The target is a thioredoxin domain-containing protein from Pseudomonas, possibly just one domain of it. Its binding site spans helices, strands and loops, and the binder is a nanobody.

Target: MSVITIDDETFTVEVHQSKIPVVLAFISDNKASGRMKDVLDELAQDLGGKVKVAQKKFEATGMLEKNYDVQSAPTTLLIQTETVVGQYSSDWFKNKIESSLNL

Starting binder: EVQLVESGGGLVQAGGSLRLSCAASGFTVSSKIMYWYRQAPGKEREWVAAIWLNGKTSYADSVKGRFTISRDNSKNTVYLQMNSLKPEDTAVYYCNVELAIDRGGAGNYWGQGTQVTVSS

Predicted structure:
């Protein structure tokens, strides 16, 4: 289980059609994005099979960014039928995901 | 309050056509990716079509060339034109959108669905 990279062409099949929850992170080259990518790698390793972990290169004028009101990187969503959260510490975010998925 | 109300379903013979409508309120359809899904009896719900903010459309392989998703922004409504219908298209059709709930969150909204039955 590893973090997948998506774009507009793969979003519907990889994210929207996923049968399991998707952690989707919008990332760039800044330090905070680097720390988020480390968290994403840990989530993919620890929760493989229970969540799909995806990342997208942040584009300020991108359609997915507009669709989700993502205004900066890193921003991370939990996509299913329920609510997700944004930029928190890596420990807080990991605990939030595990709690939301009852793990 | 967010609402999605599908209409236009019915009984039609194979080879026929139907146009489904999804009237939306509580958000602007042109600002979101809008989807159609369907669910046949005893099967999992499956994706059918999407229309993106810039008007780009995409379709499941099983409906390409036969179905067209569109929208009318003045009516805040999304459509699914279904041509050359087959018995395999028999299903309840659902309109769907994901909307931001808070900063970094998203929730899925579904309509009640509209039944399409294609007889042979």
């Amino acid at each position: 289980m590893s973090v997948i990279t998506i774009d507009d062409e793969t979003f519907t099949v990889e994210v929207h059609q996923s049968k399991i929850p998707v952690v989707l992170a919008f990332i760039s080259d800044n330090k905070a994005s680097g720390r988020m990518k480390d968290v994403l790698d840990e989530l993919a390793q620890d929760l493989g099979g229970k969540v799909k972990v995806a990342q997208k290169k942040f584009e300020a004028t991108g359609m997915l960014e507009k669709n989700y009101d993502v205004q900066s990187a890193p921003t991370t969503l939990l996509i299913q039928t329920e609510t997700v959260v944004g930029q928190y510490s890596s420990d807080w975010f990991k605990n939030k995901i595990e709690s939301s998925l009852n793990l | 309050e967010v609402q999605l109300v599908e209409s236009g379903g019915g009984l039609v013979q194979a080879g026929g056509s139907l146009r489904l409508s999804c009237a939306a309120s509580g958000f602007t359809v042109s600002s979101k990716i809008m989807y159609w899904y369907r669910q046949a009896p005893g099967k999992e719900r499956e994706w059918v079509a999407a229309i993106w903010l810039n008007g780009k459309t995409s379709y499941a392989d099983s409906v390409k060339g036969r179905f067209t998703i569109s929208r009318d922004n003045s009516k805040n409504t999304v459509y699914l034109q279904m041509n050359s219908l087959k018995p395999e298209d028999t299903a309840v059709y659902y309109c769907n959108v994901e909307l931001a709930i808070d900063r970094g969150g998203a929730g899925n909204y579904w309509g009640q669905g509209t039944q399409v039955t294609v007889s042979s």

Numbering runs sequentially along each chain, not by an antibody scheme. Nothing here has been made or tested; structures and binding effects alike are predictions. Each design makes one swap in the working design, the best binder so far.

## Design 1

Q: How does p.Tyr35Asp in CDR1 compare with the working design?

A: It probably underperforms. Tyrosine packs against target His16. Aspartate hydrogen-bonds to it instead, but binder Tyr37 loses its packing and hydrogen bond there, and binder Asn96 its hydrogen bond. The ring may help organize this cluster.

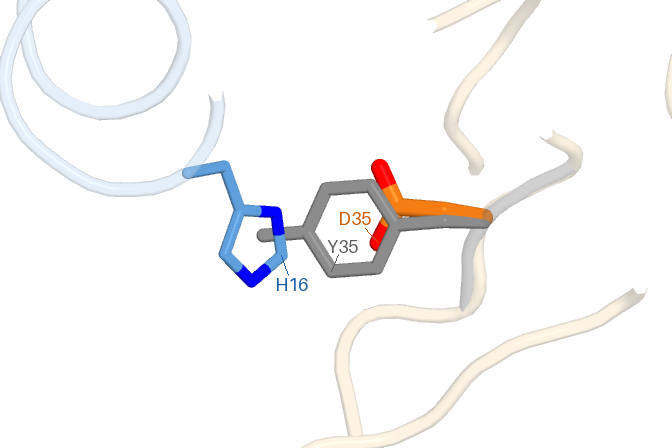
p.Tyr35Asp near His16, with the old side chain gray, the new one orange and target residues blue. Dashes in these pictures mark polar contacts in a single prediction; the text counts only contacts that most of the models share.

## Design 2

Q: True or false: p.Asn108Val in CDR3 loosens binding.

A: False; predicted binding is roughly equal. Valine gives up a hydrogen bond to the backbone of target Gln80 and only grazes that residue. Gains elsewhere, including a hydrogen bond from binder Tyr35 to target Thr12, may compensate.

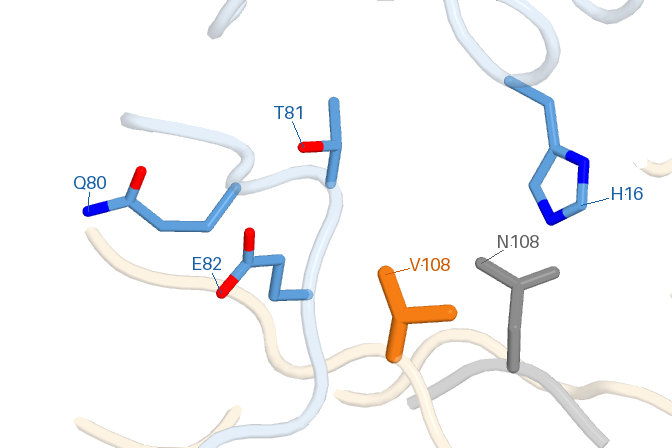
p.Asn108Val with target His16, Gln80, Thr81 and Glu82.

## Design 3

Q: Is p.Ala100Val in CDR3 likely to strengthen binding?

A: Yes, the predicted gain is large. Alanine makes no lasting contact, whereas valine packs against target Tyr68. Its extra methyl groups plausibly bridge a gap to the ring. This becomes the working design.

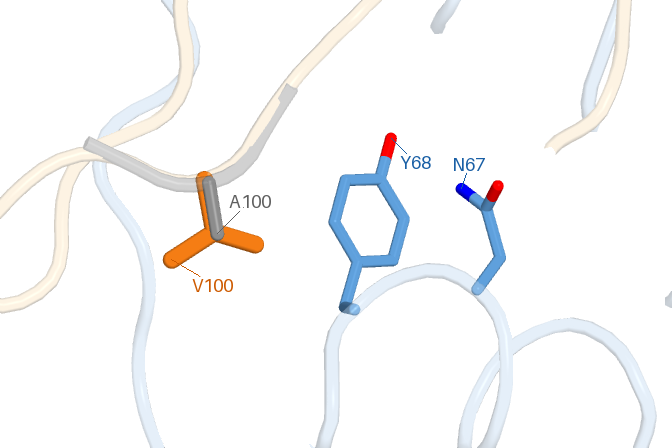
p.Ala100Val with target Asn67 and Tyr68.

## Design 4

Q: Is the effect of p.Ser31Thr in CDR1 positive, negative or null?

A: Null, in the prediction. Both residues merely brush target Asn67. Binder Asp102 loses its salt bridge to target Lys94, apparently at little cost.

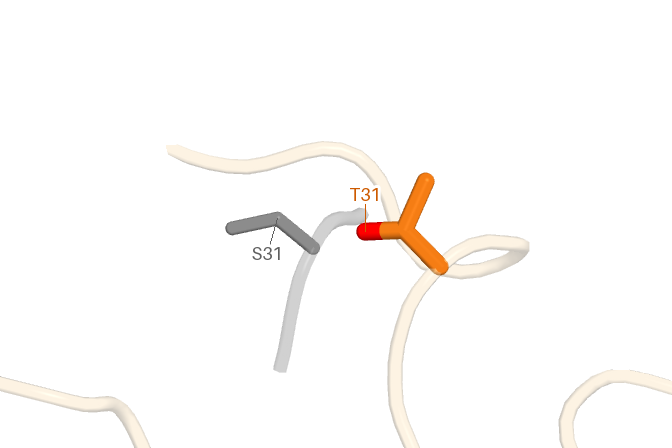
p.Ser31Thr, with no target residue near enough to draw.

## Design 5

Q: How does p.Ile101Pro in CDR3 measure up?

A: It probably falls short. Isoleucine rests on target Phe93, Lys94 and Ile97, while proline finds no stable contact. Binder Gly104 also loses its backbone hydrogen bond to target Leu78. Proline likely both removes hydrophobic packing and constrains the loop.

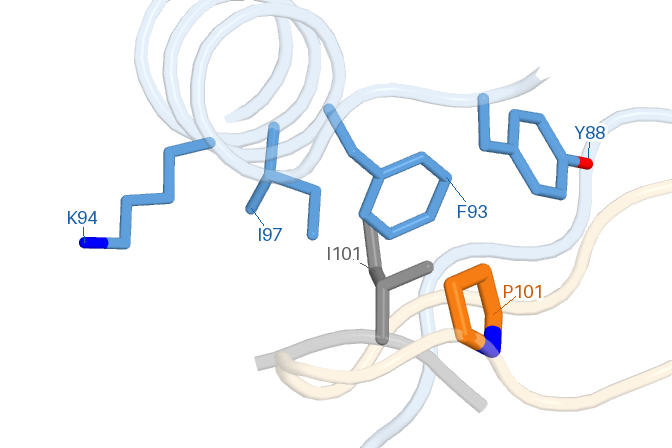
p.Ile101Pro with target Tyr88, Phe93, Lys94 and Ile97.

## Design 6

Q: True or false: p.Ile33Thr in CDR1 weakens binding.

A: True, predicted binding is far weaker. Isoleucine packs against target Phe11 and Asn67, and its backbone hydrogen-bonds to Asn67. With smaller, more polar threonine, no reliable binding arrangement emerges, suggesting a hydrophobic anchor is lost.

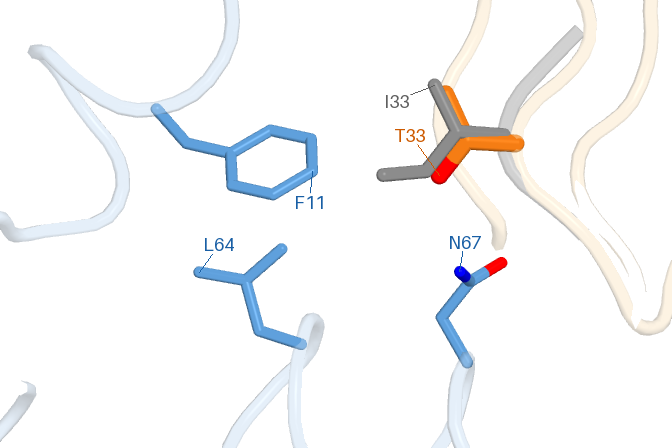
p.Ile33Thr with target Phe11, Leu64 and Asn67.

## Design 7

Q: Is p.Asn54Thr in CDR2 likely to tighten binding?

A: No, it probably weakens it. Both side chains lie against target Met63. Binder Tyr35 stops packing on target Thr12, but the local contacts offer no explanation.

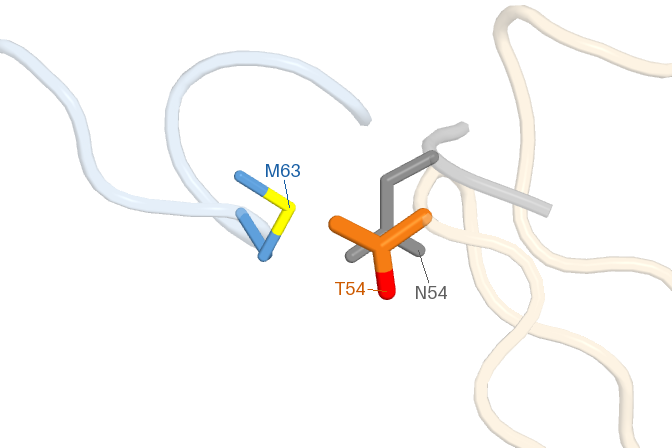
p.Asn54Thr beside target Met63.

## Design 8

Q: What is the effect of p.Trp52Ala in CDR2 on affinity?

A: Strongly negative, as modelled. Tryptophan covers target Asp8, Phe11, Met63 and Leu64; alanine reaches only Met63. The binder shifts, bringing its Ile33 and Leu53 onto Met63, but these apparently cannot replace the broad ring.

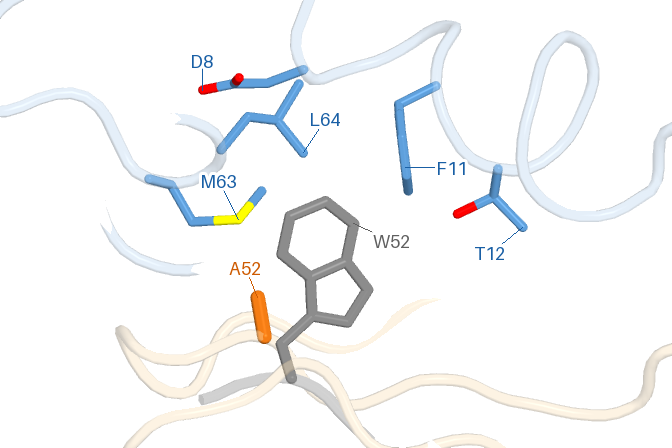
p.Trp52Ala with target Asp8, Phe11, Thr12, Met63 and Leu64.

## Design 9

Q: How does p.Tyr109Gly in CDR3 fare against the working design?

A: It probably does worse. Tyrosine skims target Val84, Tyr88 and Phe93; glycine holds no contact. The binder repositions, and its Val100 leaves target Tyr68 for Val84. Glycine's flexibility may unsettle the loop.

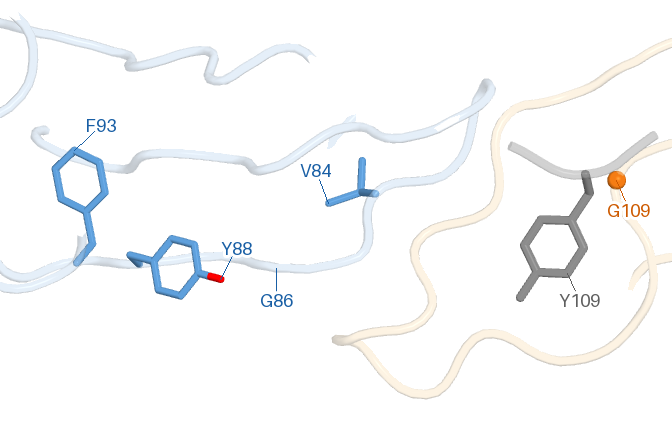
p.Tyr109Gly with target Val84, Tyr88 and Phe93.

## Design 10

Q: True or false: p.Asn54Val reduces affinity.

A: True, it is predicted to bind less tightly. Valine still touches target Met63, but the binder shifts, losing its Tyr35 packing on target Thr12 and its salt bridge to target Lys94. Like threonine, valine branches near the backbone, which may suit this loop poorly.

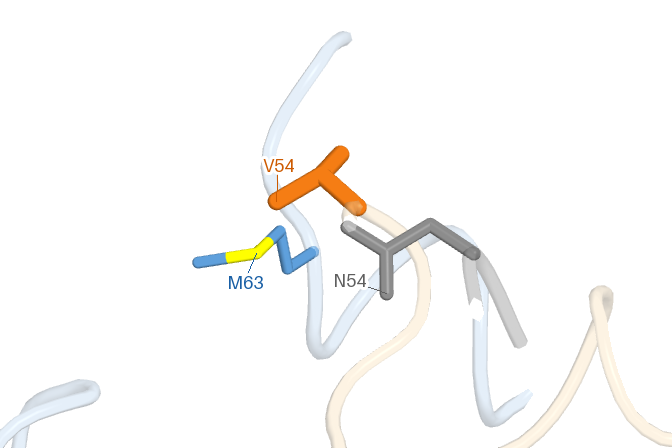
p.Asn54Val beside target Met63.

## Design 11

Q: Is p.Arg103Ser in CDR3 likely to improve binding?

A: No, it probably weakens it. Arginine hardly meets target Lys94, and serine makes no persistent contact. Yet the binder moves: its Gly104 trades a backbone hydrogen bond with target Leu78 for one with Thr83. Arginine may support the loop's placement indirectly.

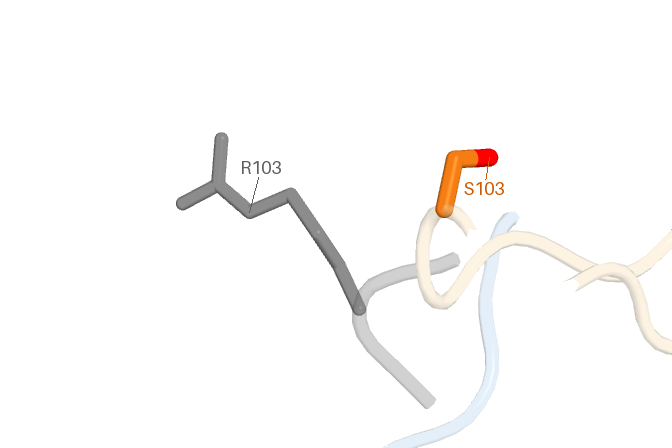
p.Arg103Ser, with no target residue within drawing range.

## Design 12

Q: Is the effect of p.Tyr109Ile positive, negative or null?

A: Probably null. Isoleucine grazes target Thr83 in place of Val84, Tyr88 and Phe93. Some contacts elsewhere lapse, including binder Tyr35's packing on target Thr12, without evident penalty. Given the glycine result, bulk may matter here more than a ring.

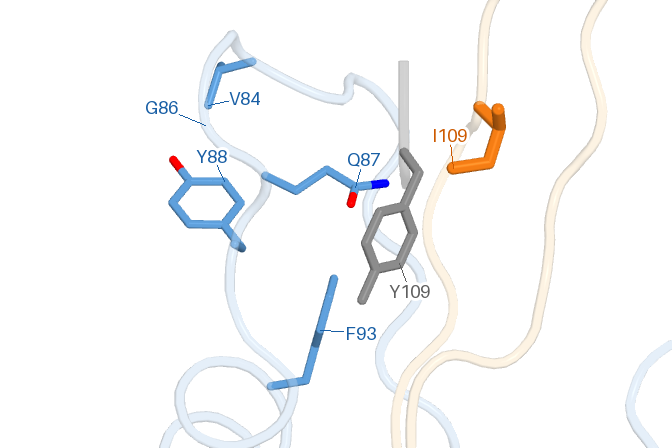
p.Tyr109Ile with target Val84, Tyr88 and Phe93.

## Design 13

Q: How does p.Asn54Phe compare with the working design?

A: It probably underperforms. Phenylalanine keeps target Met63 and adds Lys66, but the binder shifts and loses the same contacts as with valine. Branching near the backbone cannot explain this case; all three replacements may instead lack something asparagine gives the loop's shape.

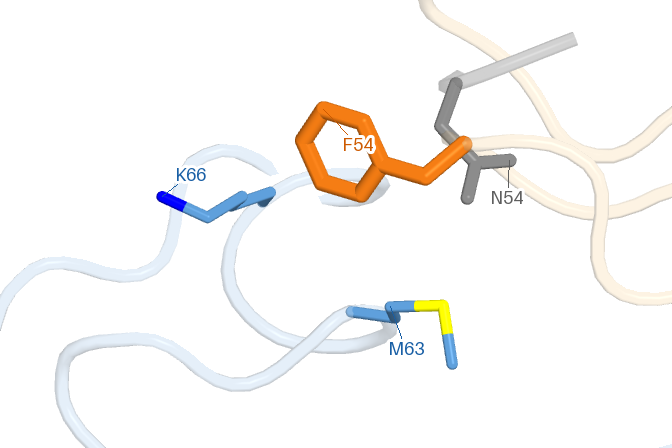
p.Asn54Phe with target Met63 and Lys66.

## Design 14

Q: True or false: p.Asn108Leu loosens binding.

A: True, according to the prediction. In the working design, asparagine hydrogen-bonds to target His16 and the Gln80 backbone. Leucine offers only packing on target Gln80 and Thr81. Valine's neutral result came before Val100 was present, so either the changed surroundings or leucine's size could account for the difference.

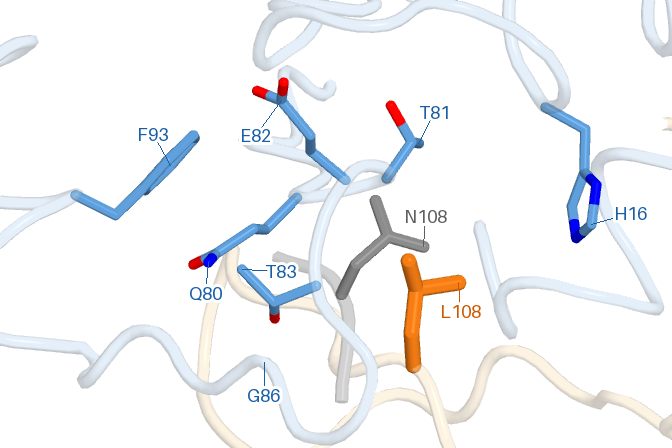
p.Asn108Leu with target His16, Gln80 and Thr81.

## Design 15

Q: Is p.Glu98Asn in CDR3 likely to strengthen binding?

A: Yes, likely. Glutamate packs against target His16, Tyr68 and Ile79 and hydrogen-bonds to Tyr68. Asparagine keeps only the Tyr68 contacts and adds a hydrogen bond from its backbone to target Asn67. Binder Tyr35 gains a hydrogen bond to target Thr12, while binder Asn108 loses its bond to target Gln80. A shorter, neutral side chain may be easier to bury here. This becomes the working design.

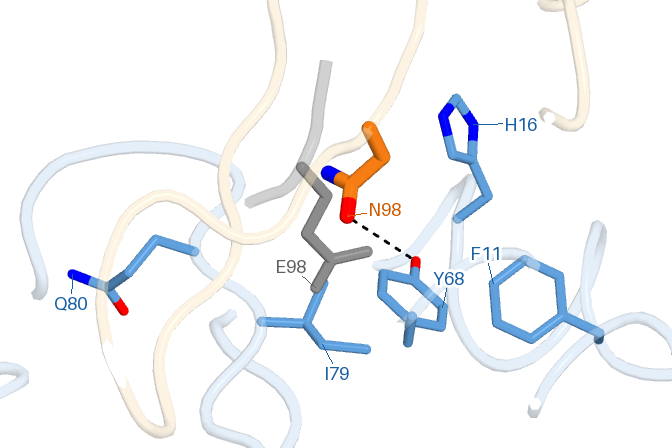
p.Glu98Asn with target His16, Tyr68 and Ile79.

## Design 16

Q: What is the effect of p.Ile33Asp on affinity?

A: Sharply negative, as computed. Isoleucine's contacts with target Phe11 and Asn67 give way to no dependable placement at all. Aspartate and threonine both bring polarity to a spot that seems to need a hydrophobic side chain.

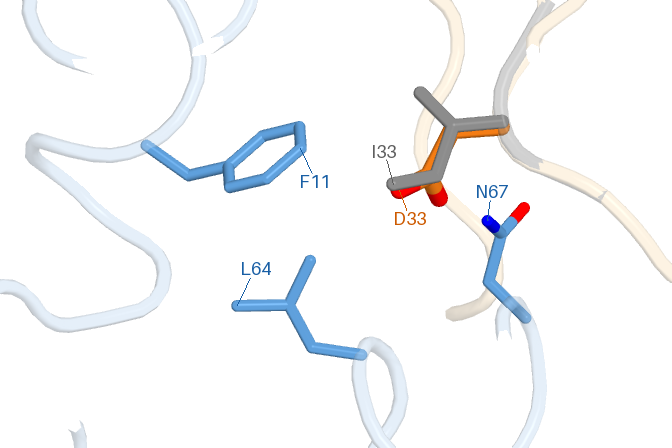
p.Ile33Asp with target Phe11, Leu64 and Asn67.

## Design 17

Q: How does p.Trp52His measure up?

A: It probably falls short. Histidine retains target Met63 but loses Asp8, Phe11 and Leu64. Although aromatic, it appears, like alanine, too small to span the patch.

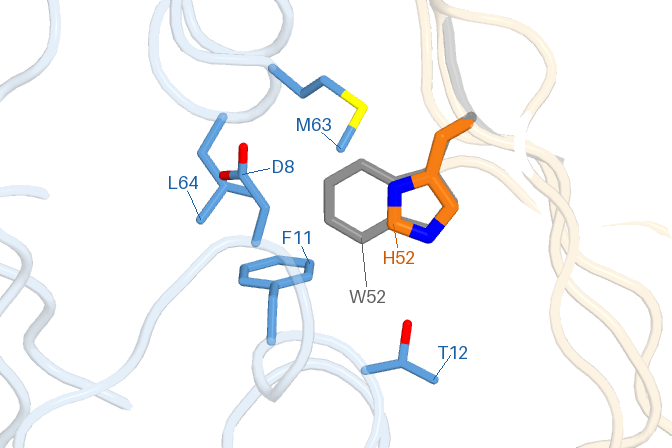
p.Trp52His with target Asp8, Phe11, Met63 and Leu64.

## Design 18

Q: True or false: p.Tyr35Asp weakens binding with Val100 and Asn98 in place.

A: True, predicted binding is weaker. Tyrosine now packs against target Thr12 and His16 and hydrogen-bonds to Thr12. Aspartate keeps only the His16 packing. In both backgrounds, a short, charged side chain seems a poor substitute for the ring.

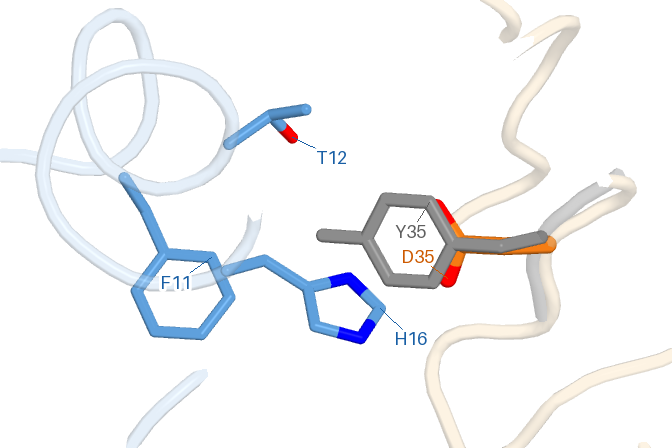
p.Tyr35Asp with target Phe11, Thr12 and His16.

## What the target wants

The best binder overall is design 15, carrying p.Ala100Val and p.Glu98Asn. It is predicted to bind far better than the start, with a confidently modelled interface.

Final binder: EVQLVESGGGLVQAGGSLRLSCAASGFTVSSKIMYWYRQAPGKEREWVAAIWLNGKTSYADSVKGRFTISRDNSKNTVYLQMNSLKPEDTAVYYCNVNLVIDRGGAGNYWGQGTQVTVSS

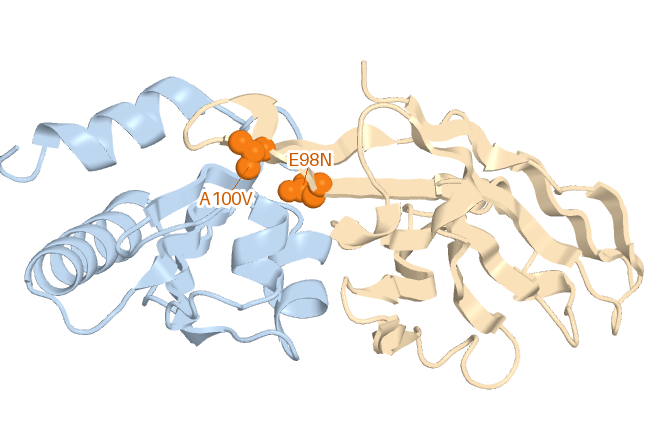
The final complex, target pale blue and binder pale orange, with side chains changed from the start as orange spheres.

The predictions favor hydrophobic anchors around target Phe11: binder Ile33, and the broad ring of Trp52, which also covers target Met63 and Leu64. Against target Tyr68 they favor a modest hydrophobic side chain at binder position 100 and a short, neutral hydrogen-bonding one at 98. They also favor keeping binder Tyr35 over target Thr12 and His16, and binder Ile101, which meets target Phe93 and Ile97 when tested.

The modelled results argue against polar residues at binder position 33, smaller ones at 52, aspartate at 35, proline at 101, leucine at 108 and glycine at 109. Binder Asn54 and Arg103 appear worth keeping despite their limited contacts, while threonine at 31 and isoleucine at 109 seem tolerated.